The target is M protein trans-acting positive regulator (MGA) HTH domain-containing protein, from unclassified Aliceevansviridae.

Target sequence, possibly a single domain: MLKLKADELKVLNILQSAHSATPLKKIKELTGLSERRIKEVIETLIFNHDIAIVARRGKVHGYYIAKSREELESGLKEFKQQIRTSELRLRKLMSIEF

Starting nanobody, numbered sequentially rather than by an antibody scheme: QVQLQESGGGSVQAGGSLKLSCAASGRLSDDSTIGWFRQAPGQDREFVATIDGEGDTSYADSVKGRFTISRDNAKNTGYLQMNSLKPEDTAVYYCAAVEYGGRGRGGIYLYWGQGTQVTVSS

This is the structural model for those sequences.
């Protein structure tokens, strides 16, 4: 049984209550968790609990919960592009003969 | 849909005790997690305590040794016993409940109560 742990609930509370993306630094300040632990918690919230957490860059950077399919897809455009670019780079590197 | 209602809030002098209750309108599964958070004026809502379906508890450092979370599954109710209260404990206390098995593989539903005021005078 995949149960929500206290650290996960702390982070979820912050992200659910926010009106915009919450910087990692602020999550660290409010929870007392290390940045590494916060990222692990976010992975768990996504994979084990189906919470649509997206990272945003720019002036209002940080993590937020997408409220709709459209918002999620919009937030994932840059991430999808990065995956595509990384796959192409890997394929090229693996093709190099020595 | 589950609705949560807190009760037991009020005013006490420092050193006093209060017991908060969180009654759920629908049945919470035995696997659910019950939690308490609090929010003082001008501050973010902060974690206080949790109890999971197996009875495992976790507490914020600021309340350890003074607060005890418990639950009664038969009554569909969670409790927060608050002893040795300090003025710094003054806040609106919110009950939260987590139900598992929502949409997707491991989805959750997180429910919040409306809050109950706790005021601790020096």
């Amino acid at each position: 049984m995949l149960k929500l742990k206290a650290d996960e609930l702390k982070v979820l509370n912050i992200l659910q209550s926010a009106h915009s993306a919450t910087p990692l630094k602020k999550i660290k300040e409010l929870t007392g968790l290390s940045e590494r632990r916060i990222k692990e918690v976010i992975e768990t919230l996504i994979f084990n609990h189906d919470i649509a957490i997206v990272a945003r860059r720019g002036k209002v950077h940080g993590y937020y919960i997408a409220k709709s399919r459209e918002e999620l897809e919009s937030g994932l455009k840059e991430f999808k592009q990065q995956i595509r670019t990384s796959e192409l780079r890997l394929r090229k590197l693996m093709s190099i003969e020595f | 849909q589950v609705q949560l209602q807190e009760s037991g809030g009020g005013s006490v002098q420092a050193g006093g005790s209060l017991k908060l209750s969180c009654a759920a309108s629908g049945r919470l599964s035995d696997d659910s997690t019950i939690g308490w958070f609090r929010q003082a004026p001008g501050q973010d809502r902060e974690f206080v305590a949790t109890i999971d379906g197996e009875g495992d508890t976790s507490y914020a450092d600021s309340v350890k040794g003074r607060f005890t979370i418990s639950r009664d599954n038969a009554k569909n109710t969670g409790y927060l016993q608050m002893n040795s209260l300090k003025p710094e404990d003054t806040a609106v206390y919110y009950c939260a409940a987590v139900e598992y098995g929502g949409r997707g593989r491991g989805g959750i539903y997180l429910y919040w109560g409306q809050g109950t005021q706790v005021t601790v005078s020096s």

Nothing here was measured in an experiment; all structures and effects on binding are computed predictions.

Round 1 makes G104→E/I108→V in the nanobody's CDR3. G104 has no lasting contact with the target, while I108 lies against target H49 and I51. The mutant scores below the parent, which is the starting design. Its position on the target is uncertain, so new contacts cannot be read. Valine may be too short to fill the space beside I51, but the added glutamate could also be responsible.

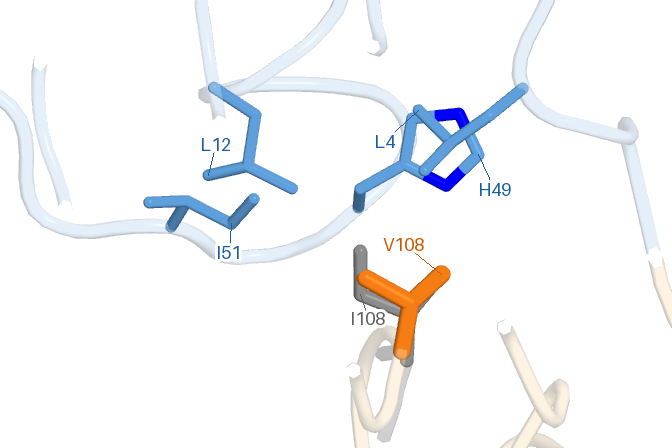
I108→V near target L4, L12, H49 and I51, with the old side chain in gray, the new one in orange and target residues in blue. In every panel, a dashed line is a polar contact in that particular model; the discussion ignores those that don't recur across predictions.

Round 2 tries G104→K/G106→Y. G104 makes no regular contact, and the backbone of G106 hydrogen-bonds to target H49. The modelled interaction gets much weaker, and no reliable binding geometry emerges. Two large side chains in place of glycines may crowd the loop or restrict its bends, though their effects cannot be separated.

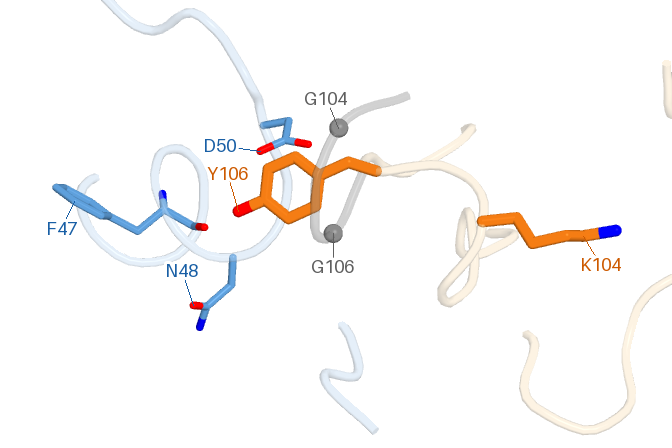
G106→Y/G104→K laid onto the parent's pose, with target F47, N48 and D50.

Round 3 introduces S58→E in CDR2, where the serine just grazes target A6. This comes out far behind in the prediction. The mutant cannot be placed with confidence, and the serine's faint contact does not explain so large a loss.

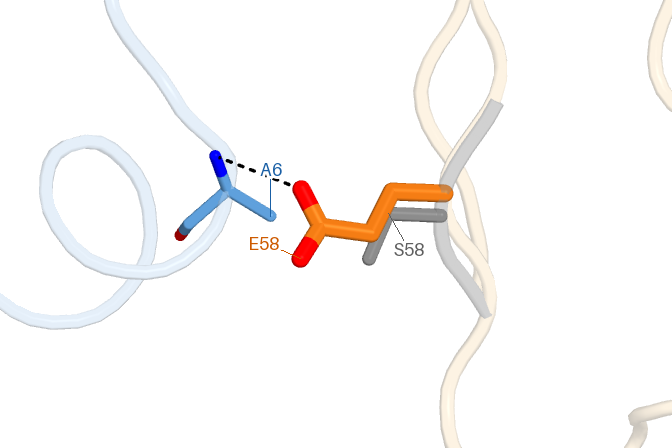
S58→E beside target A6.

Round 4 pairs S58→D/R103→S. S58 is at the edge of target A6, and R103 in CDR3 has no consistent partner. By the score, the pair is greatly inferior to the parent, and its docking is unresolved. Both mutations make the nanobody more negative, but nothing shows whether charge is the cause.

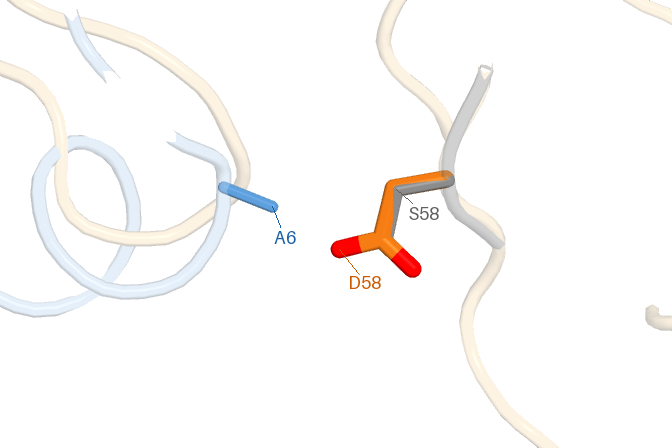
S58→D laid onto the parent's pose, next to target A6.

In round 5, L110→I alters a CDR3 residue that rests on target L12, in a helix. The mutant scores far below the parent and has no dependable pose. Isoleucine is as large and as hydrophobic as leucine but branches closer to the backbone, so shape may matter at this contact.

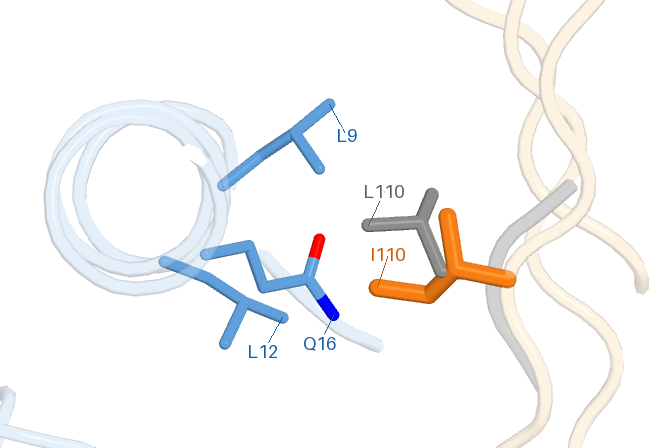
L110→I among target L9, L12 and Q16.

Round 6 tests T33→V in CDR1, where the threonine brushes target L4. The modelled interaction becomes much weaker, leaving the arrangement of the two chains in doubt. The mutation trades a hydroxyl for a methyl with little change in shape, and the parent's contacts offer no clear reason for the drop.

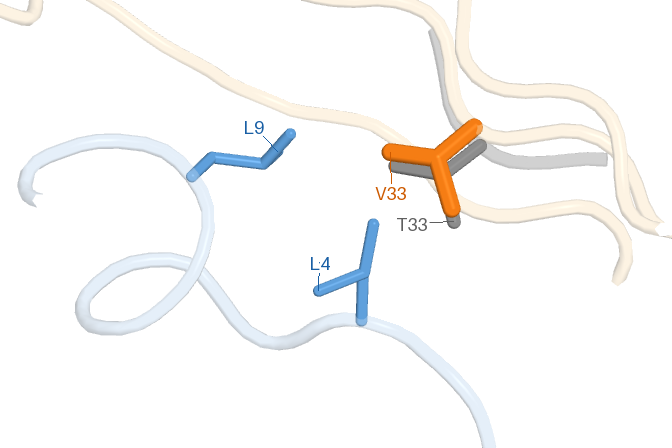
T33→V with target L4 and L9.

Round 7 combines R103→L/I108→K in CDR3. R103 holds no steady contact, whereas I108 sits against target H49 and I51. The prediction puts the mutant far behind, without a trustworthy placement. Lysine would bring a charge into a largely nonpolar contact, a plausible cost, although the loss of arginine may contribute.

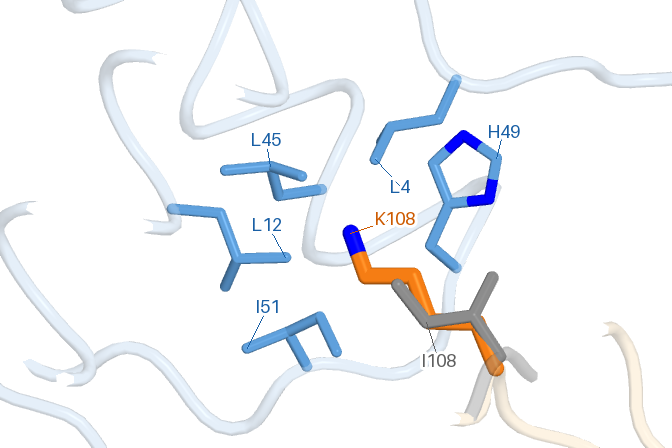
I108→K laid onto the parent's pose, with target L4, L12, L45, H49 and I51.

Round 8 makes T50→A in CDR2, at a residue in light contact with target A6 and L9. The result is far inferior by the score, and the complex is poorly defined. Threonine may fill space against this helix, or support neighbouring nanobody side chains, in a way alanine cannot.

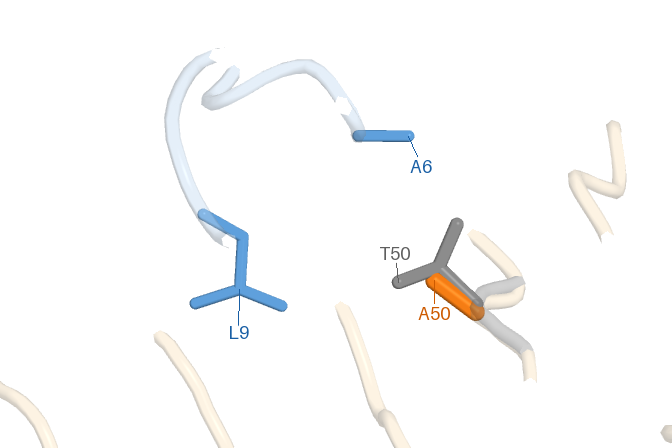
T50→A laid onto the parent's pose, near target A6 and L9.

Round 9 changes only G106→V, at the glycine whose backbone bonds to target H49. It scores below the parent, again with no settled pose. Together with the tyrosine of round 2, this suggests that a bulky side chain fits this part of CDR3 poorly.

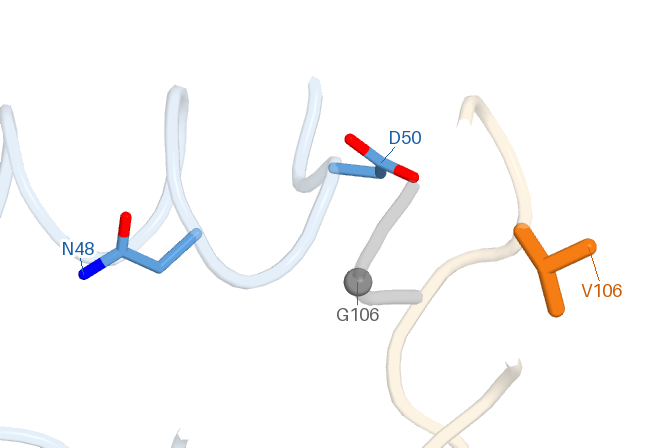
G106→V laid onto the parent's pose, with target N48 and D50.

Round 10 moves along the loop to G107→A. This glycine skims target N48, H49 and D50. The modelled interaction is much weaker, and the nanobody's position becomes uncertain. Even a methyl group may be too much here, or the loop may need backbone angles that glycine adopts more easily.

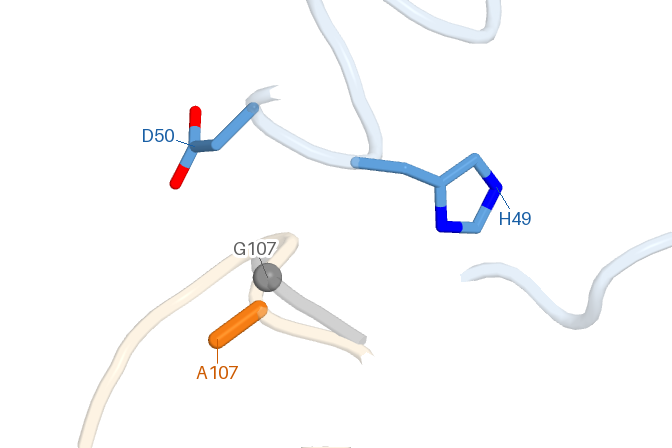
G107→A near target H49 and D50.

Round 11 applies E54→D/V98→G. E54 in CDR2 forms a salt bridge with target K3, and V98 in CDR3 leans on target L4. The pair comes out far behind in the prediction, with no credible docking. Aspartate keeps the charge but shortens its reach, and glycine removes a hydrophobic side chain altogether. Either could loosen the hold on the target's N-terminal loop.

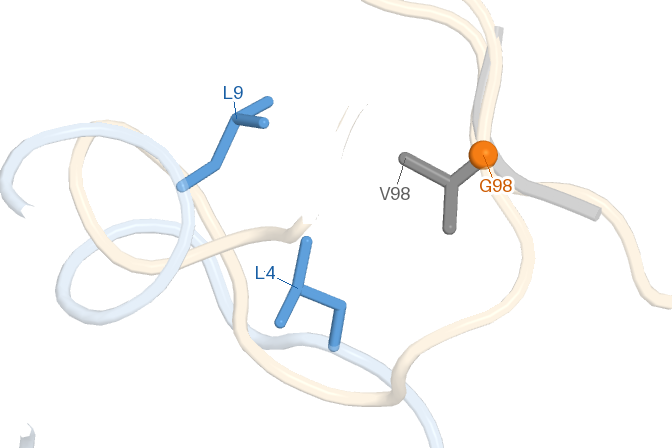
V98→G laid onto the parent's pose, with target L4 and L9.

Round 12 introduces E99→P, at a CDR3 position with no persistent target contact. The modelled interaction gets stronger, and this mutant becomes the parent. The proline makes no regular contact either, but other nanobody residues shift. T33 now lies against target L4 and hydrogen-bonds to its backbone, and T50 settles onto target L9. Meanwhile, the hydrogen bonds from the R45 backbone to target N13 and from Y100 to the target L4 backbone disappear. The benefit is probably indirect: proline restricts the backbone and may hold CDR3 in a more suitable shape.

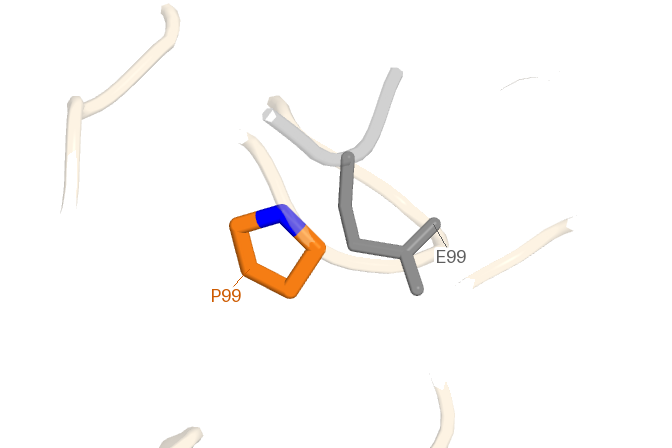
E99→P, with no target residue close enough to be drawn.

Round 13 makes T33→V/G106→S. In the current parent, T33 touches target L4 and L9 and bonds to the L4 backbone, while G106 only grazes target D50. The pair scores above the parent, and both mutations are carried forward. V33 keeps the leucine contacts without the hydrogen bond, and S106 stays at the fringe of D50. Elsewhere, nanobody D52 stops resting on target K3, and the backbone bond between I108 and target H49 is lost.

The contacts do not account for the gain, and neither mutation can be credited alone. Valine suits two leucines chemically, yet it scored far lower in round 6, so its effect may depend on P99 or S106. Serine may be small enough for a spot that did not favor valine or tyrosine.

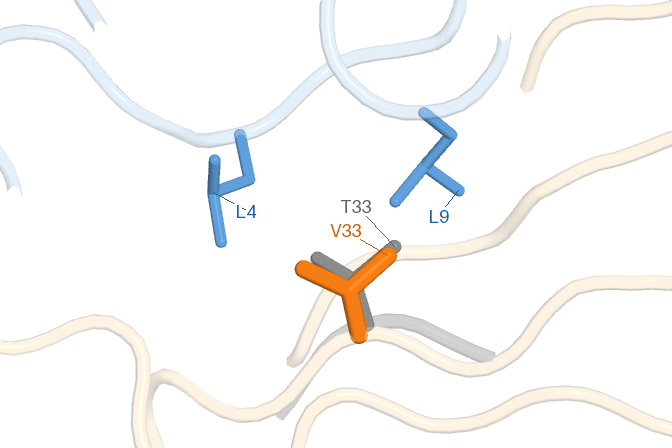
T33→V against target L4 and L9.

Round 14 tests D52→Q in CDR2, where the aspartate forms a salt bridge with target K5. By the score, the mutant is far inferior, and it finds no well-defined position. Glutamine can hydrogen-bond but has no negative charge to pair with lysine, so losing the salt bridge is the likely cost.

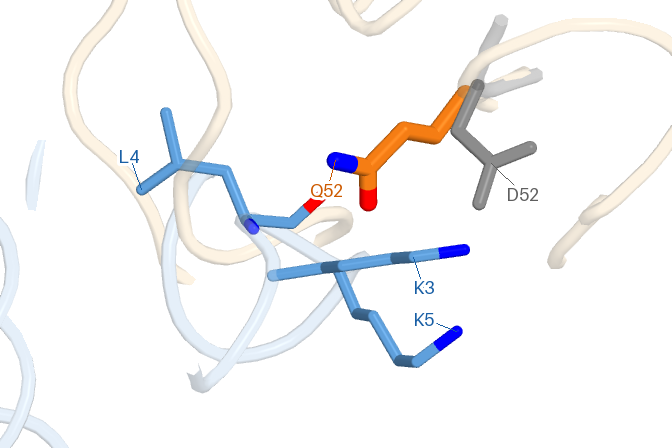
D52→Q laid onto the parent's pose, with target K3, L4 and K5.

Round 15 tries G101→R/G102→S in CDR3. G101 has no stable partner, and G102 just reaches target M1. The mutant is about level with the parent in the prediction and is not kept. R101 now lies against M1, while S102 makes no consistent contact. The end of the target chain is probably mobile, so touching it may add little.

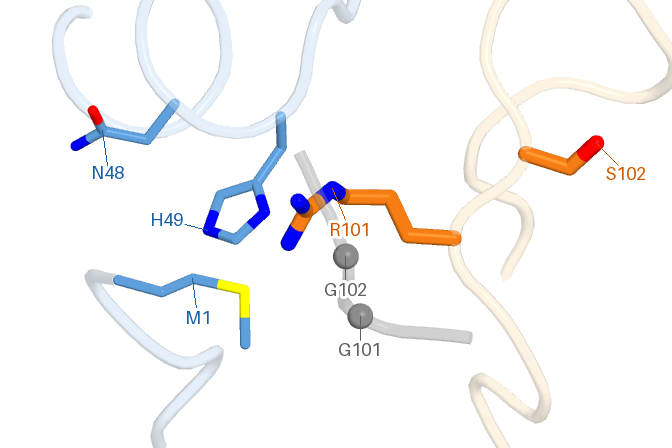
G101→R/G102→S with the old nanobody laid onto the new pose, near target M1, N48 and H49.

Round 16 makes G104→R/I108→N. G104 still lacks a regular contact, and I108 still rests on target H49 and I51. The modelled interaction gets much weaker, and the placement is unreliable. Polar asparagine would be a poor partner for I51. However, every replacement of I108 has come with a second mutation, and so has every replacement of G104, so the cause remains ambiguous.

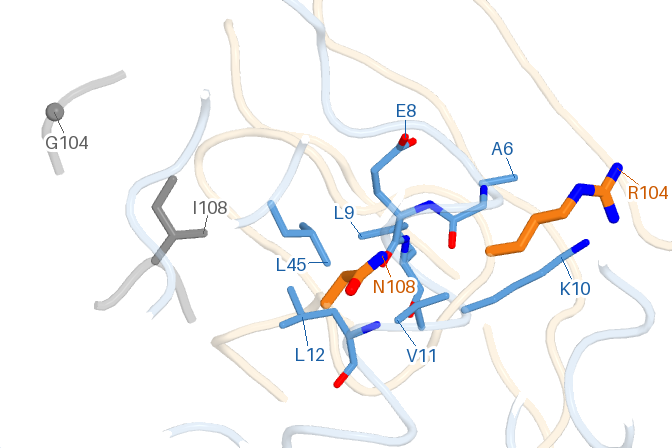
I108→N/G104→R laid onto the parent's pose, with target A6 through L12 and L45.

Round 17 returns to S58→E, with the serine still in marginal contact with target A6. The mutant comes out ahead in the prediction and becomes the parent. E58 lies along target K5 and A6 and hydrogen-bonds to the A6 backbone, while nanobody V33 loses its contact with target L4. The longer side chain appears to reach the start of the helix, where exposed backbone NH groups suit a carboxylate. The same mutation fell far behind in round 3, so its value seems to depend on one or more of the mutations adopted since.

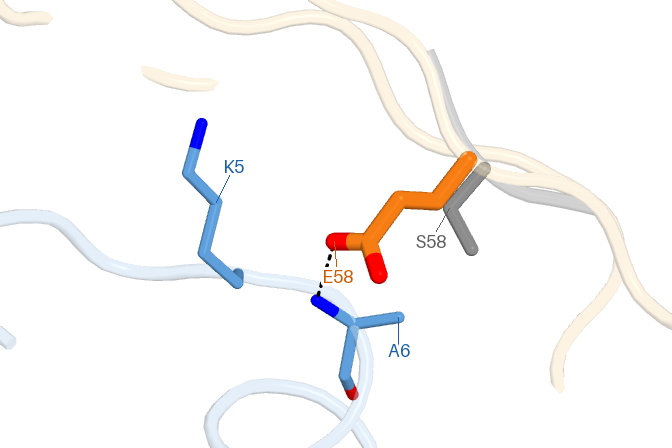
S58→E with target K5 and A6.

Round 18 makes P99→Q, at the CDR3 proline that has no lasting contact with the target. The mutant scores far below the parent, and its binding geometry is unclear. Glutamine is uncharged and resembles the original glutamate in size, so this suggests that the gain in round 12 came from proline's backbone constraint more than from removing a charge.

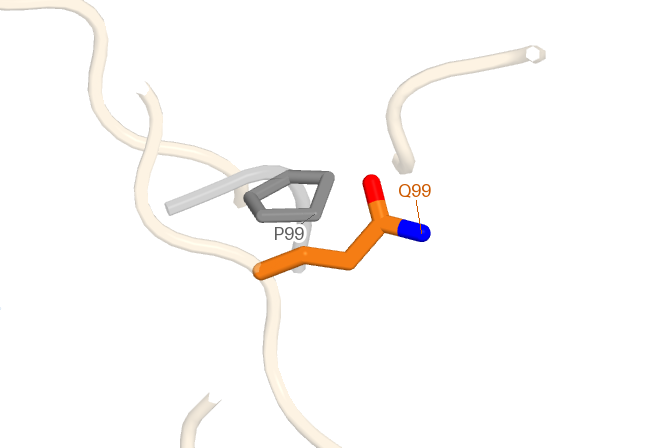
P99→Q, with no target residue near enough to be shown.

The best design overall is the one from round 17, carrying T33→V/S58→E/E99→P/G106→S. It scores far above the starting nanobody, and its predicted interface is moderately confident.

Final sequence: QVQLQESGGGSVQAGGSLKLSCAASGRLSDDSVIGWFRQAPGQDREFVATIDGEGDTEYADSVKGRFTISRDNAKNTGYLQMNSLKPEDTAVYYCAAVPYGGRGRSGIYLYWGQGTQVTVSS

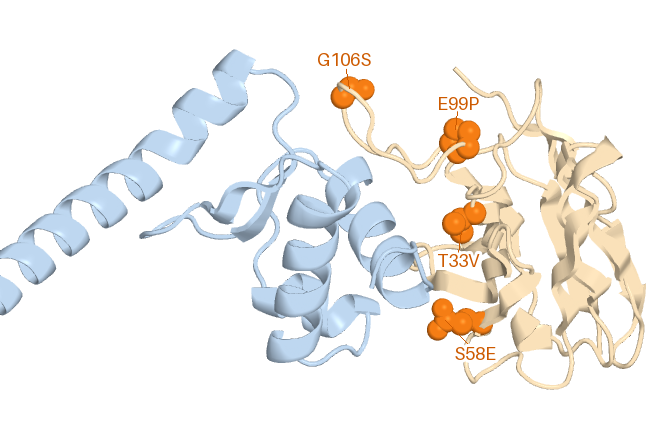
The final complex, with the target in pale blue, the nanobody in pale orange and the side chains that differ from the start as orange spheres.

For this target, the predictions favor acidic side chains facing the lysines of its N-terminal loop. Nanobody D52 and D56 pair with target K5, and E54 pairs with target K3. In the final background, E58 adds a bond to the target A6 backbone.

They also favor closely fitted nonpolar contacts. Nanobody V98 meets target L4, I108 meets L4, H49 and I51, L110 meets L12 and N13, and T50 meets A6 and L9. Framework residues cover much of the helix: F37 lies on target L9 and N13, F47 on A6 and K10, and W112 on N13, while R45 hydrogen-bonds to N13 and S17. Nanobody Y109 and the L110 backbone engage target Q16, and D44 touches target L30. Of these positions, the framework ones, D56 and Y109 were never mutated, so their roles rest on the modelled structure alone.

In CDR3, the predictions favor proline at 99, a small residue at 106 and glycine at 107. They argue against neutralizing D52, trimming T50 or changing the branching of L110. Less directly, since these came only in pairs, they discourage shortening E54 or V98, making I108 smaller or polar, and putting a charge at 104. V33 and E58 belong with the other retained mutations, as each scores far lower when placed alone in the starting nanobody.